Side-chain swaps in a minibinder against a PemK-like toxin

The target was a PemK-like, MazF-like toxin of a type II toxin-antitoxin system.

Target sequence: MAQRIVRRGSIVLVRYPFTDLSNTKVRPAVVLTPDHLIRRLDDVLCLFVSSSIPAELLPTDFILEPGNSSFPGAGLKYRSVFRTHKLALLDKSLVLRVLGELDRDLMNEIEERLQIVLGL

Starting binder sequence: SSEEIERIKRFIKELLEIFPDDEEVKELLEKAEEGSKSDDEEEKKAFITVLLQFLVKFILKKS

Computed backbone of the complex, before any changes:
Amino acid sequence: MAQRIVRRGSIVLVRYPFTDLSNTKVRPAVVLTPDHLIRRLDDVLCLFVSSSIPAELLPTDFILEPGNSSFPGAGLKYRSVFRTHKLALLDKSLVLRVLGELDRDLMNEIEERLQIVLGL
Amino acid sequence: SSEEIERIKRFIKELLEIFPDDEEVKELLEKAEEGSKSDDEEEKKAFITVLLQFLVKFILKKS
Repeated sequence: MAQRIVRRGSIVLVRYPFTDLSNTKVRPAVVLTPDHLIRRLDDVLCLFVSSSIPAELLPTDFILEPGNSSFPGAGLKYRSVFRTHKLALLDKSLVLRVLGELDRDLMNEIEERLQIVLGL
Repeated sequence: SSEEIERIKRFIKELLEIFPDDEEVKELLEKAEEGSKSDDEEEKKAFITVLLQFLVKFILKKS
């Protein structure tokens, strides 16, 4: 199995221990930390990804449709929501594998919505 | 949770090693130390959310 390097914009599958009322979950997330800091830090700042689309979307949500020409590169199976208020700091050891990577256009969509969440 | 705040504090200390004179990082560490003293779990969750937002702001400036 080839090892992929974790980069900003990587879609990673993570094991998230110690959730309320559950032992662990395996969830996709997108890495937000710039590459030069990823190499120097034990943790990465991430945004969780879900195929469970909420009934009410927020202005800060981003939906990645399977028909999007950039979808295959992400390594996701289904229509997915990036809820930009769902931030996490994850130990790099919790990364099980790299599923894919968002391109610049998709990362721009995420970053625009993050700016709203962050009051920028 | 107390464990999550401690992880965040450790991360901020690593950032301070990279950016030792950055006043934003110093302020973030002070705020994280204050928040770790709370006994209210709802206050801790809200505080963790705020800390993560500031960290993402900082990281985006450094990209």

All structures and changes in binding described here were predicted by computation, and none was measured.

Trial 1 made the swaps F19Y, F54M, V56A and I59L, and the binder was predicted to bind more tightly than the starting design. In its third helix, V56 had rested against the target's L32, L45 and L87, whereas the smaller alanine met L118. L59 kept the target's P34 and L45 but let go of T33. Y19, in a loop, lay on target L37 as the phenylalanine had, and position 54 stayed off the interface. A better hydrophobic fit of the third helix was plausible, though no single swap could be credited. This design became the incumbent, the best so far and the basis for further swaps.

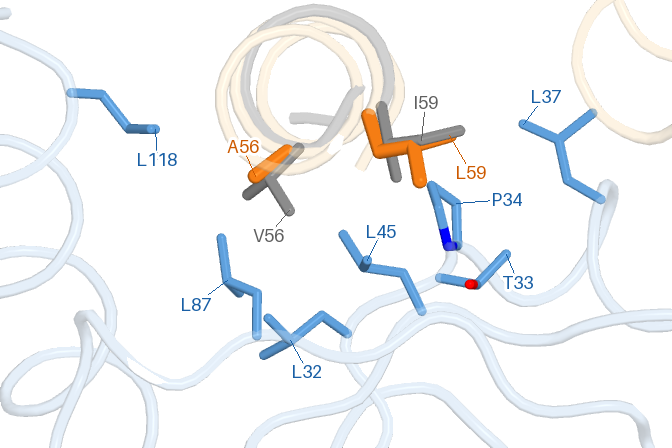
I59L and V56A near target L32, P34, L45, L87 and L118, with old side chains in gray, new ones in orange and target residues in blue. Dashes in these pictures mark polar contacts in a single prediction; only those that persist from model to model count as bonds in the text.

Trial 2 introduced I18P and K62R, and was predicted to bind much more weakly than the incumbent. I18, in the binder's first helix, had covered the target's L37, R40 and L41; proline only grazed R40, and the neighboring Y19 lost target L37. Position 62 was marginal before and after. The likelier cause was proline, which removed hydrophobic cover and lacks the backbone NH used in helical hydrogen bonding.

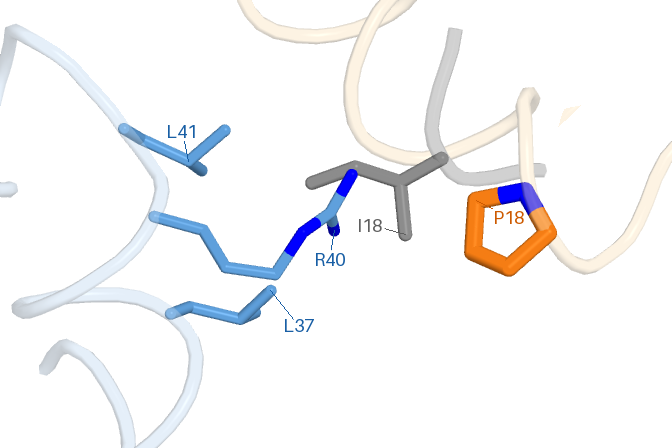
I18P beside target L37, R40 and L41.

Trial 3 paired E14Q with Q53P and left predicted binding about the same. E14, in the first helix, had held a negative charge near the target's D42 and D43, while the neutral glutamine hydrogen-bonded to the side chain and backbone of D42. Position 53 traded target L118 for L87. The new bonds either added little or were offset by a proline in the third helix, and neither swap was kept.

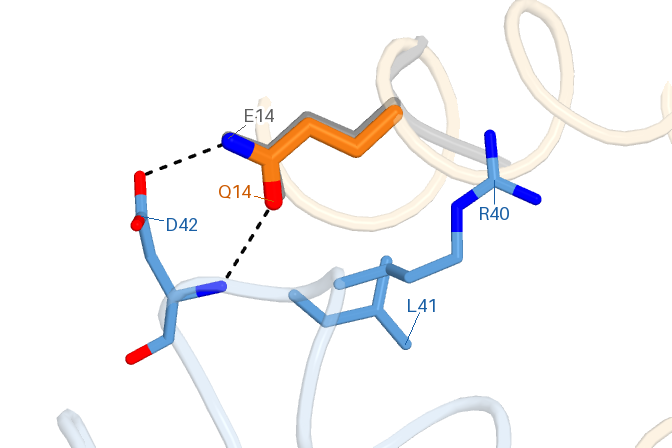
E14Q beside target R40, L41 and D42.

Trial 4 combined E3A, E14Q, T49N and Q53G, and was predicted to bind about as tightly as the incumbent, which stayed. Q14 again bonded to target D42, glycine gave up most of the contact with target L118, and positions 3 and 49 had no steady partner. The Q53 side chain appeared dispensable.

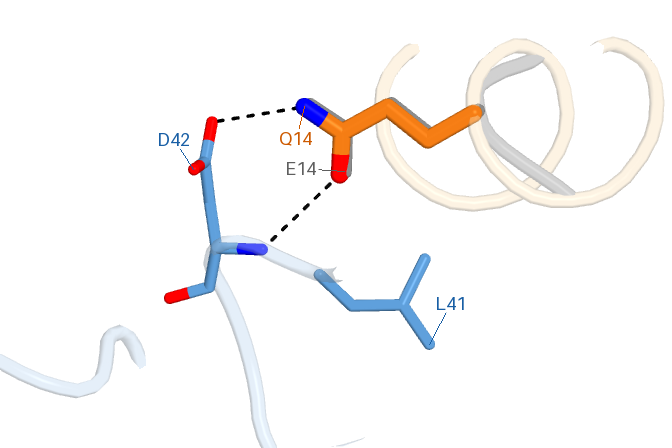
E14Q with target L41 and D42.

Trial 5, with A56K and K62N, was predicted to bind far more weakly. K56 reached the target's L87 and L114 and hydrogen-bonded to the L114 backbone, but binder positions 53 and 56 both lost target L118. Position 62 remained peripheral. A backbone bond was probably poor compensation for taking a charged amine out of water and placing it among leucines.

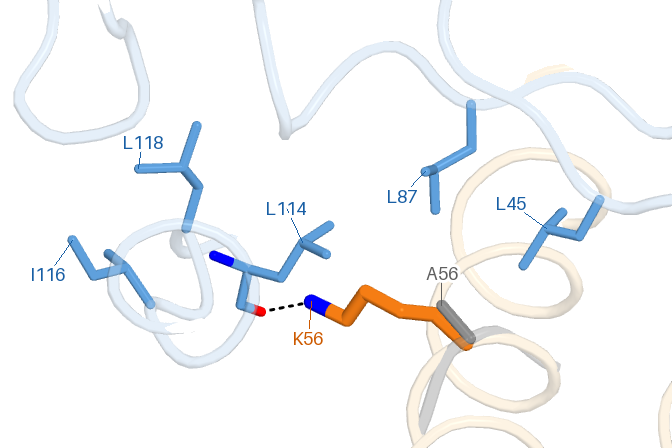
A56K among target L45, L87, L114 and L118.

Trial 6 made F11K, L52Y, Q53L and K57L, and the variant was predicted to bind much more weakly. It could not be placed reliably on the target, so its contacts were unknown. In the incumbent, F11 of the first helix lay on target L41, D43 and L89, while L52 met target L87 and both Q53 and K57 met target L118. Exchanging the ring for a charge in a largely nonpolar site was a likely cause, though not an isolated one.

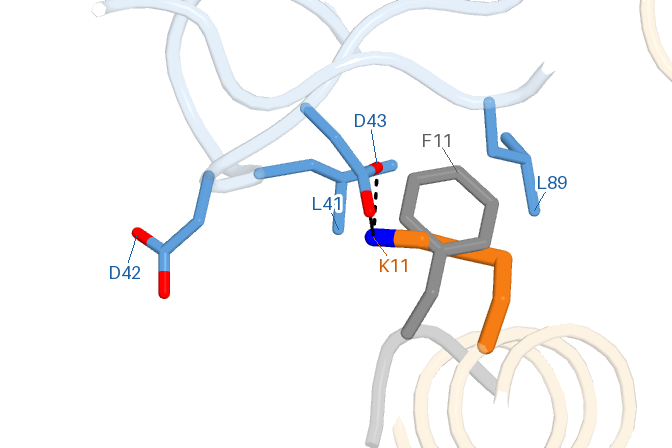
F11K near target L41, D42, D43 and L89.

Trial 7 brought in R7F, I8L, A56F and K57W, and predicted binding was far weaker. R7, in the first helix, had formed a salt bridge with target D43 and a hydrogen bond to the backbone of target L89; phenylalanine touched both residues but could make neither bond. L8 stayed on L89. F56 spread over the target's L32, L45, L114 and L118, and W57 exchanged target L120 for Q115. The added nonpolar contact did not help overall, perhaps because a ring had replaced the charged partner of D43.

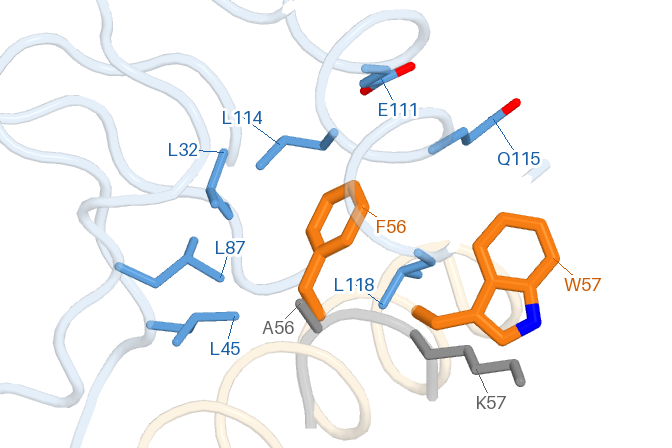
A56F and K57W with target L32, L45, L114, Q115 and L118.

Trial 8 tested I8E, L15I, K62M and S63Y, and was predicted to bind much more weakly. E8 and I15 only skimmed the target's L89 and L41, where their predecessors had been seated. Binder I18 also lost target L41, and Y19 lost target L37. M62 picked up L37, Y63 stayed against target R8, and binder R7 and R10 gained salt bridges to target D91. These gains apparently could not replace the first helix's hydrophobic packing.

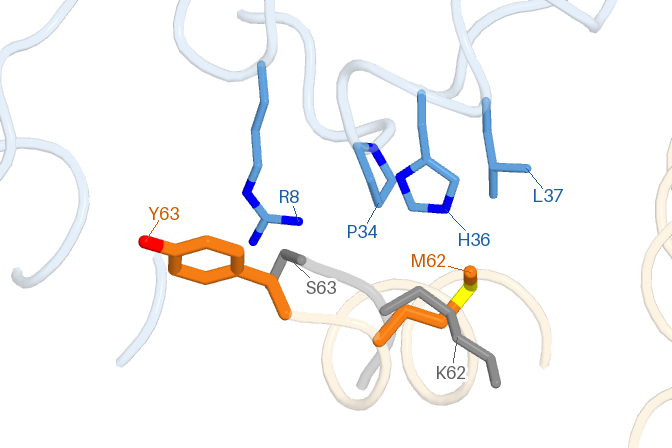
S63Y and K62M near target R8, P34, H36 and L37.

In trial 9, L52M and K62F gave a binder predicted to bind more weakly. Methionine extended from target L87 to A88 and L89, and F62 settled on target P34 and H36. Binder Y19 gained a hydrogen bond to H36, but I8 lost target L89 and S63 lost target R8. The new side chains may have won their contacts at the expense of more useful ones.

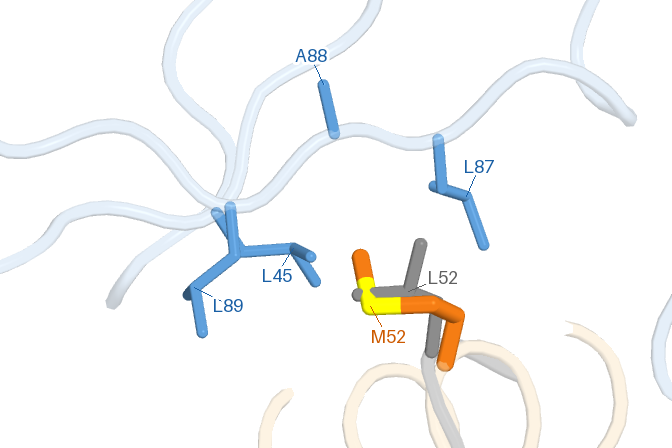
L52M beside target L45, L87, A88 and L89.

Trial 10 combined E14K, L55M, A56F and S63V, with essentially no change in predicted binding. K14 turned a repulsion into a salt bridge with target D42, M55 reached target L89 as binder I8 lost it, and V63 remained on target R8. F56 again lay across the target's L32, L45, L114 and L118. A ring at 56 could therefore be tolerated, which pointed toward the other swaps as the trouble in trial 7. The incumbent stood.

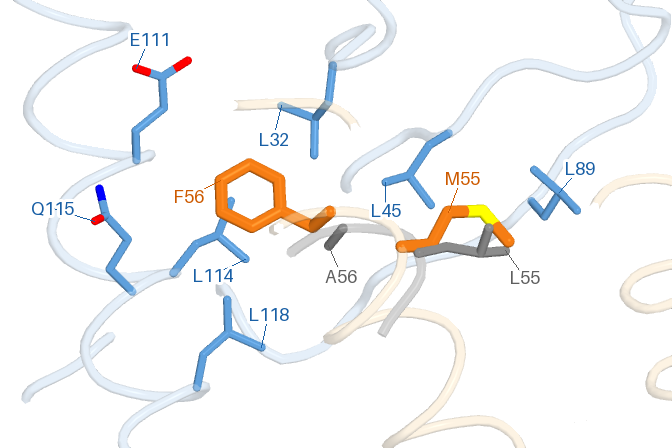
A56F and L55M with target L32, L45, L89, L114 and L118.

Trial 11 made F11R, I18Q, L60P and S63N, and was predicted to bind far more weakly. No dependable arrangement of the complex emerged. The swaps put polar groups where F11 and I18 had shared target L41, and a helix-breaking proline where L60 had met target L114. Any of these could have contributed.

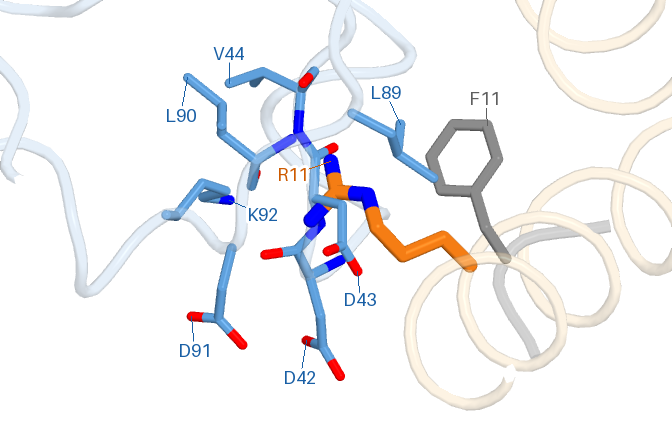
F11R, with the variant laid onto the incumbent's pose, near target D42, D43, L89 and D91.

Trial 12 introduced R7H, F11D, L52E and S63V, and the design was predicted to bind much more weakly. The binder took up a different position, in which H7, D11 and V63 had no lasting contact and E52 left target L87 for a salt bridge with target K77. Carboxylates probably suited neither hydrophobic site, particularly the one bordered by the target's acidic D43.

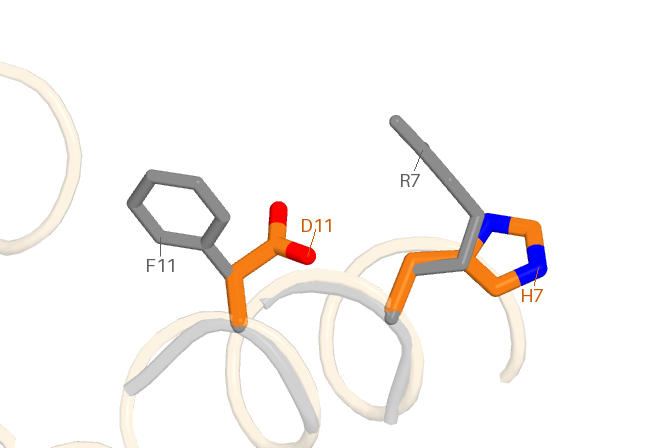
F11D and R7H, with the old binder laid onto the new pose and no target residue close enough to draw.

Trial 13, with F11R, E14L, Y19H and A56K, was predicted to bind far more weakly. Its placement was too uncertain for contacts to be read. It repeated two features of earlier weak variants, a charge in place of F11 and a lysine at 56, so little could be learned about L14 or H19.

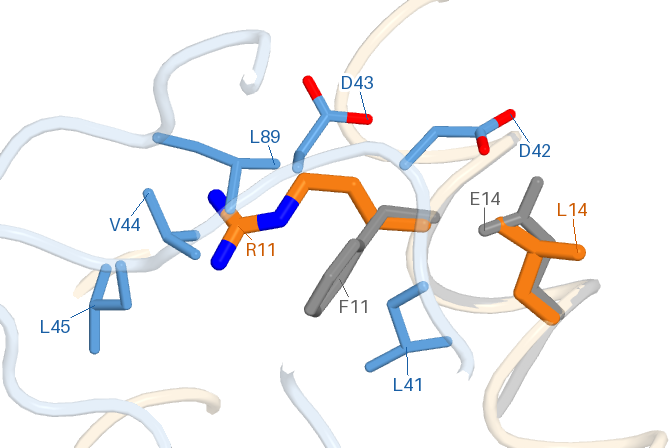
F11R and E14L, with the variant laid onto the incumbent's pose, near target L41, D42, D43 and L89.

Trial 14 tested I8A, L15Y, I18V and L52R, and predicted binding was much weaker. The binder shifted, with R52 leaving target L87 to lie against L118 and hydrogen-bond to the backbone of V117. A8 hardly reached target L89, Y15 moved from target L41 to L37, and the shorter V18 also lost L41. As in trial 8, a loosened first helix was a plausible cause, here alongside a charge at 52.

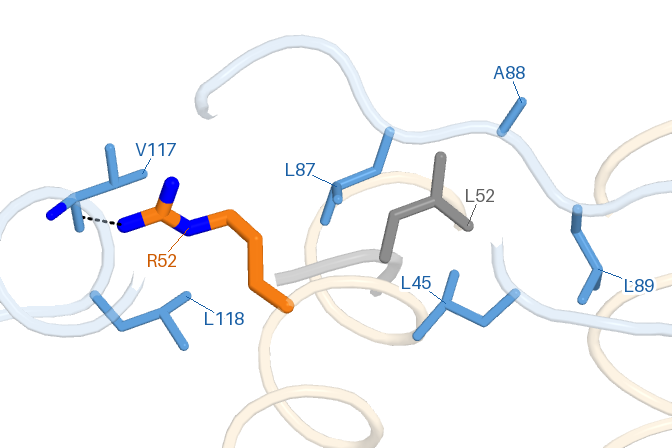
L52R with target L87, A88, L89, V117 and L118.

Trial 15 paired D40S with L60K and was predicted to bind more tightly. Binder position 40, in a loop, made no steady contact in either form. Late in the third helix, L60 had touched target L114, whereas lysine lay against the target's R8 and E111. A long chain with a charged tip probably suited this polar border, although no salt bridge was modelled. Elsewhere, binder Y19 gained a hydrogen bond to target H36, T49 met target H85, and E14 no longer sat close to target D43. Both swaps were carried forward in the new incumbent.

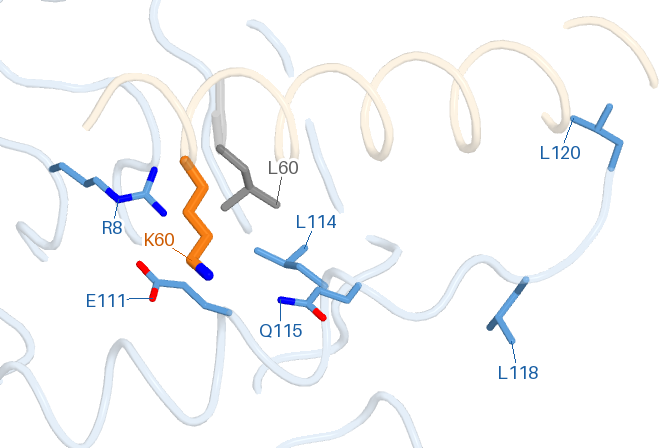
L60K near target R8, E111, L114 and Q115.

Trial 16 made F11Y and A56I, and was predicted to bind much more weakly than the new incumbent. Tyrosine kept the ring's contacts with target L41, D43 and L89, and I56 added target L87 to L114, which the alanine now touched. Binder I18 exchanged target L37 for L41, and T49 lost target H85. The contacts did not explain so large a drop; a buried hydroxyl or an ill-fitting branched side chain was possible.

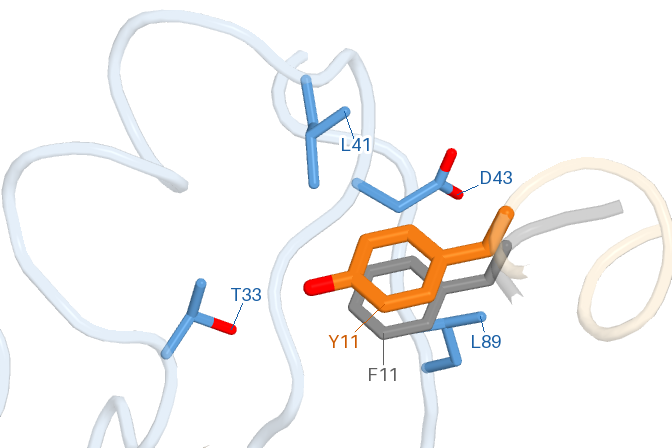
F11Y among target T33, L41, D43 and L89.

Trial 17 combined Q53K, A56I, K60H and S63E, and the variant was predicted to bind far more weakly. K53 moved from target L87 to V117 and L118, and I56 left target L114 for L32, L45, L87 and L118. H60 lost target E111 and only brushed R8. E63 formed a salt bridge with target R8 but brought its charge close to E111. Losing K60, adding that repulsion or branching at 56 could each have been costly.

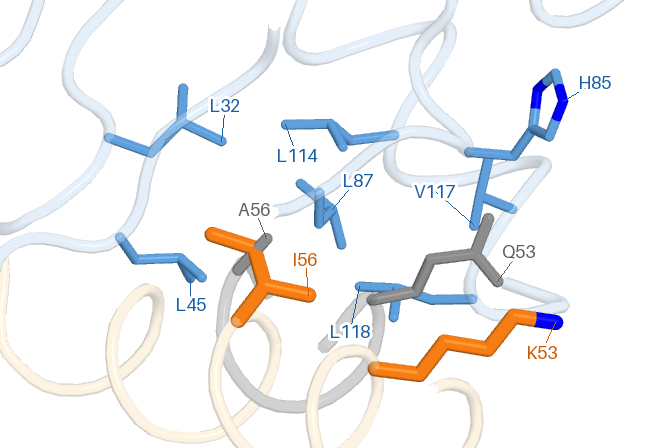
A56I and Q53K with target L32, L45, L87, V117 and L118.

Trial 18, with E14Q and E33K, was predicted to bind about as tightly as the incumbent, which was retained. Q14 replaced the repulsion from target D42 with hydrogen bonds, and its contact with target L41 passed to binder L15. Position 33, in the second helix, stayed clear of the target. Bonds at 14 may have been worth little more than the bonds to water they displaced.

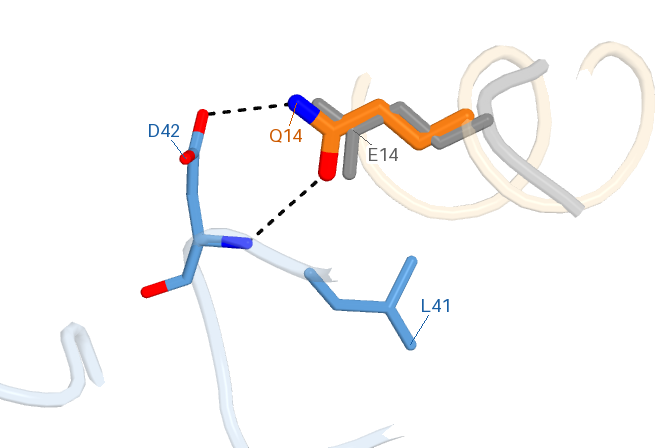
E14Q next to target L41 and D42.

Trial 19 paired E14Q with K37A, and predicted binding was effectively unchanged. Glutamine formed the same hydrogen bonds to target D42, and binder position 37, in the second helix, had no steady partner before or after. This again suggested that Q14 offered little net benefit, and neither swap was kept.

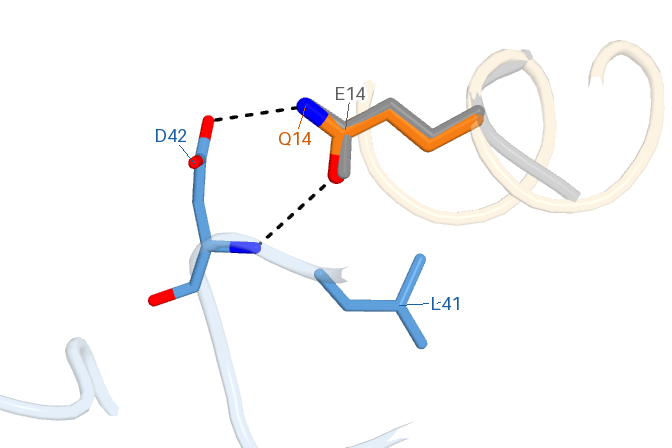
E14Q alongside target L41 and D42.

The best design was thus the incumbent from trial 15, carrying F19Y, D40S, F54M, V56A, I59L and L60K. It was predicted to bind much more tightly than the starting design, with a confidently modelled interface.

Final binder sequence: SSEEIERIKRFIKELLEIYPDDEEVKELLEKAEEGSKSDSEEEKKAFITVLLQMLAKFLKKKS

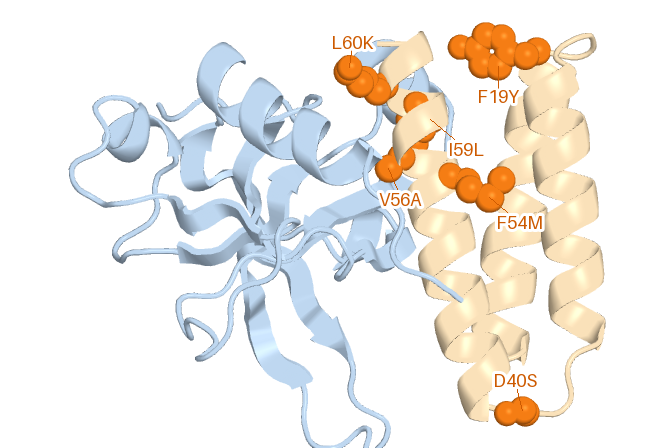
The whole final complex, with the target in pale blue, the binder in pale orange and the side chains that differ from the start as orange spheres.

Against this target, the predictions favored two helices presenting nonpolar side chains to a leucine-rich surface. On the first, they favored phenylalanine at 11 against target L41, D43 and L89, with L15 and I18 over target L37 and the adjacent Y19 bonding to target H36. Every variant that replaced F11, L15, I18 or R7 was predicted to bind much more weakly, although each carried other swaps too. Position 14 accepted glutamate, glutamine or lysine.

On the third helix, the predictions favored leucine at 52 against target L87, leucine at 59 against target P34 and L45, and alanine at 56. Phenylalanine at 56 was tolerated in one combination, while isoleucine and lysine appeared only in designs predicted to be much weaker. At the polar border, lysine was favored at 57, beside target Q115, and at 60, beside target R8 and E111. The predictions argued against charges at 11, 52 or 56, against proline at 18, and against giving up the first helix's hydrophobic packing for extra salt bridges.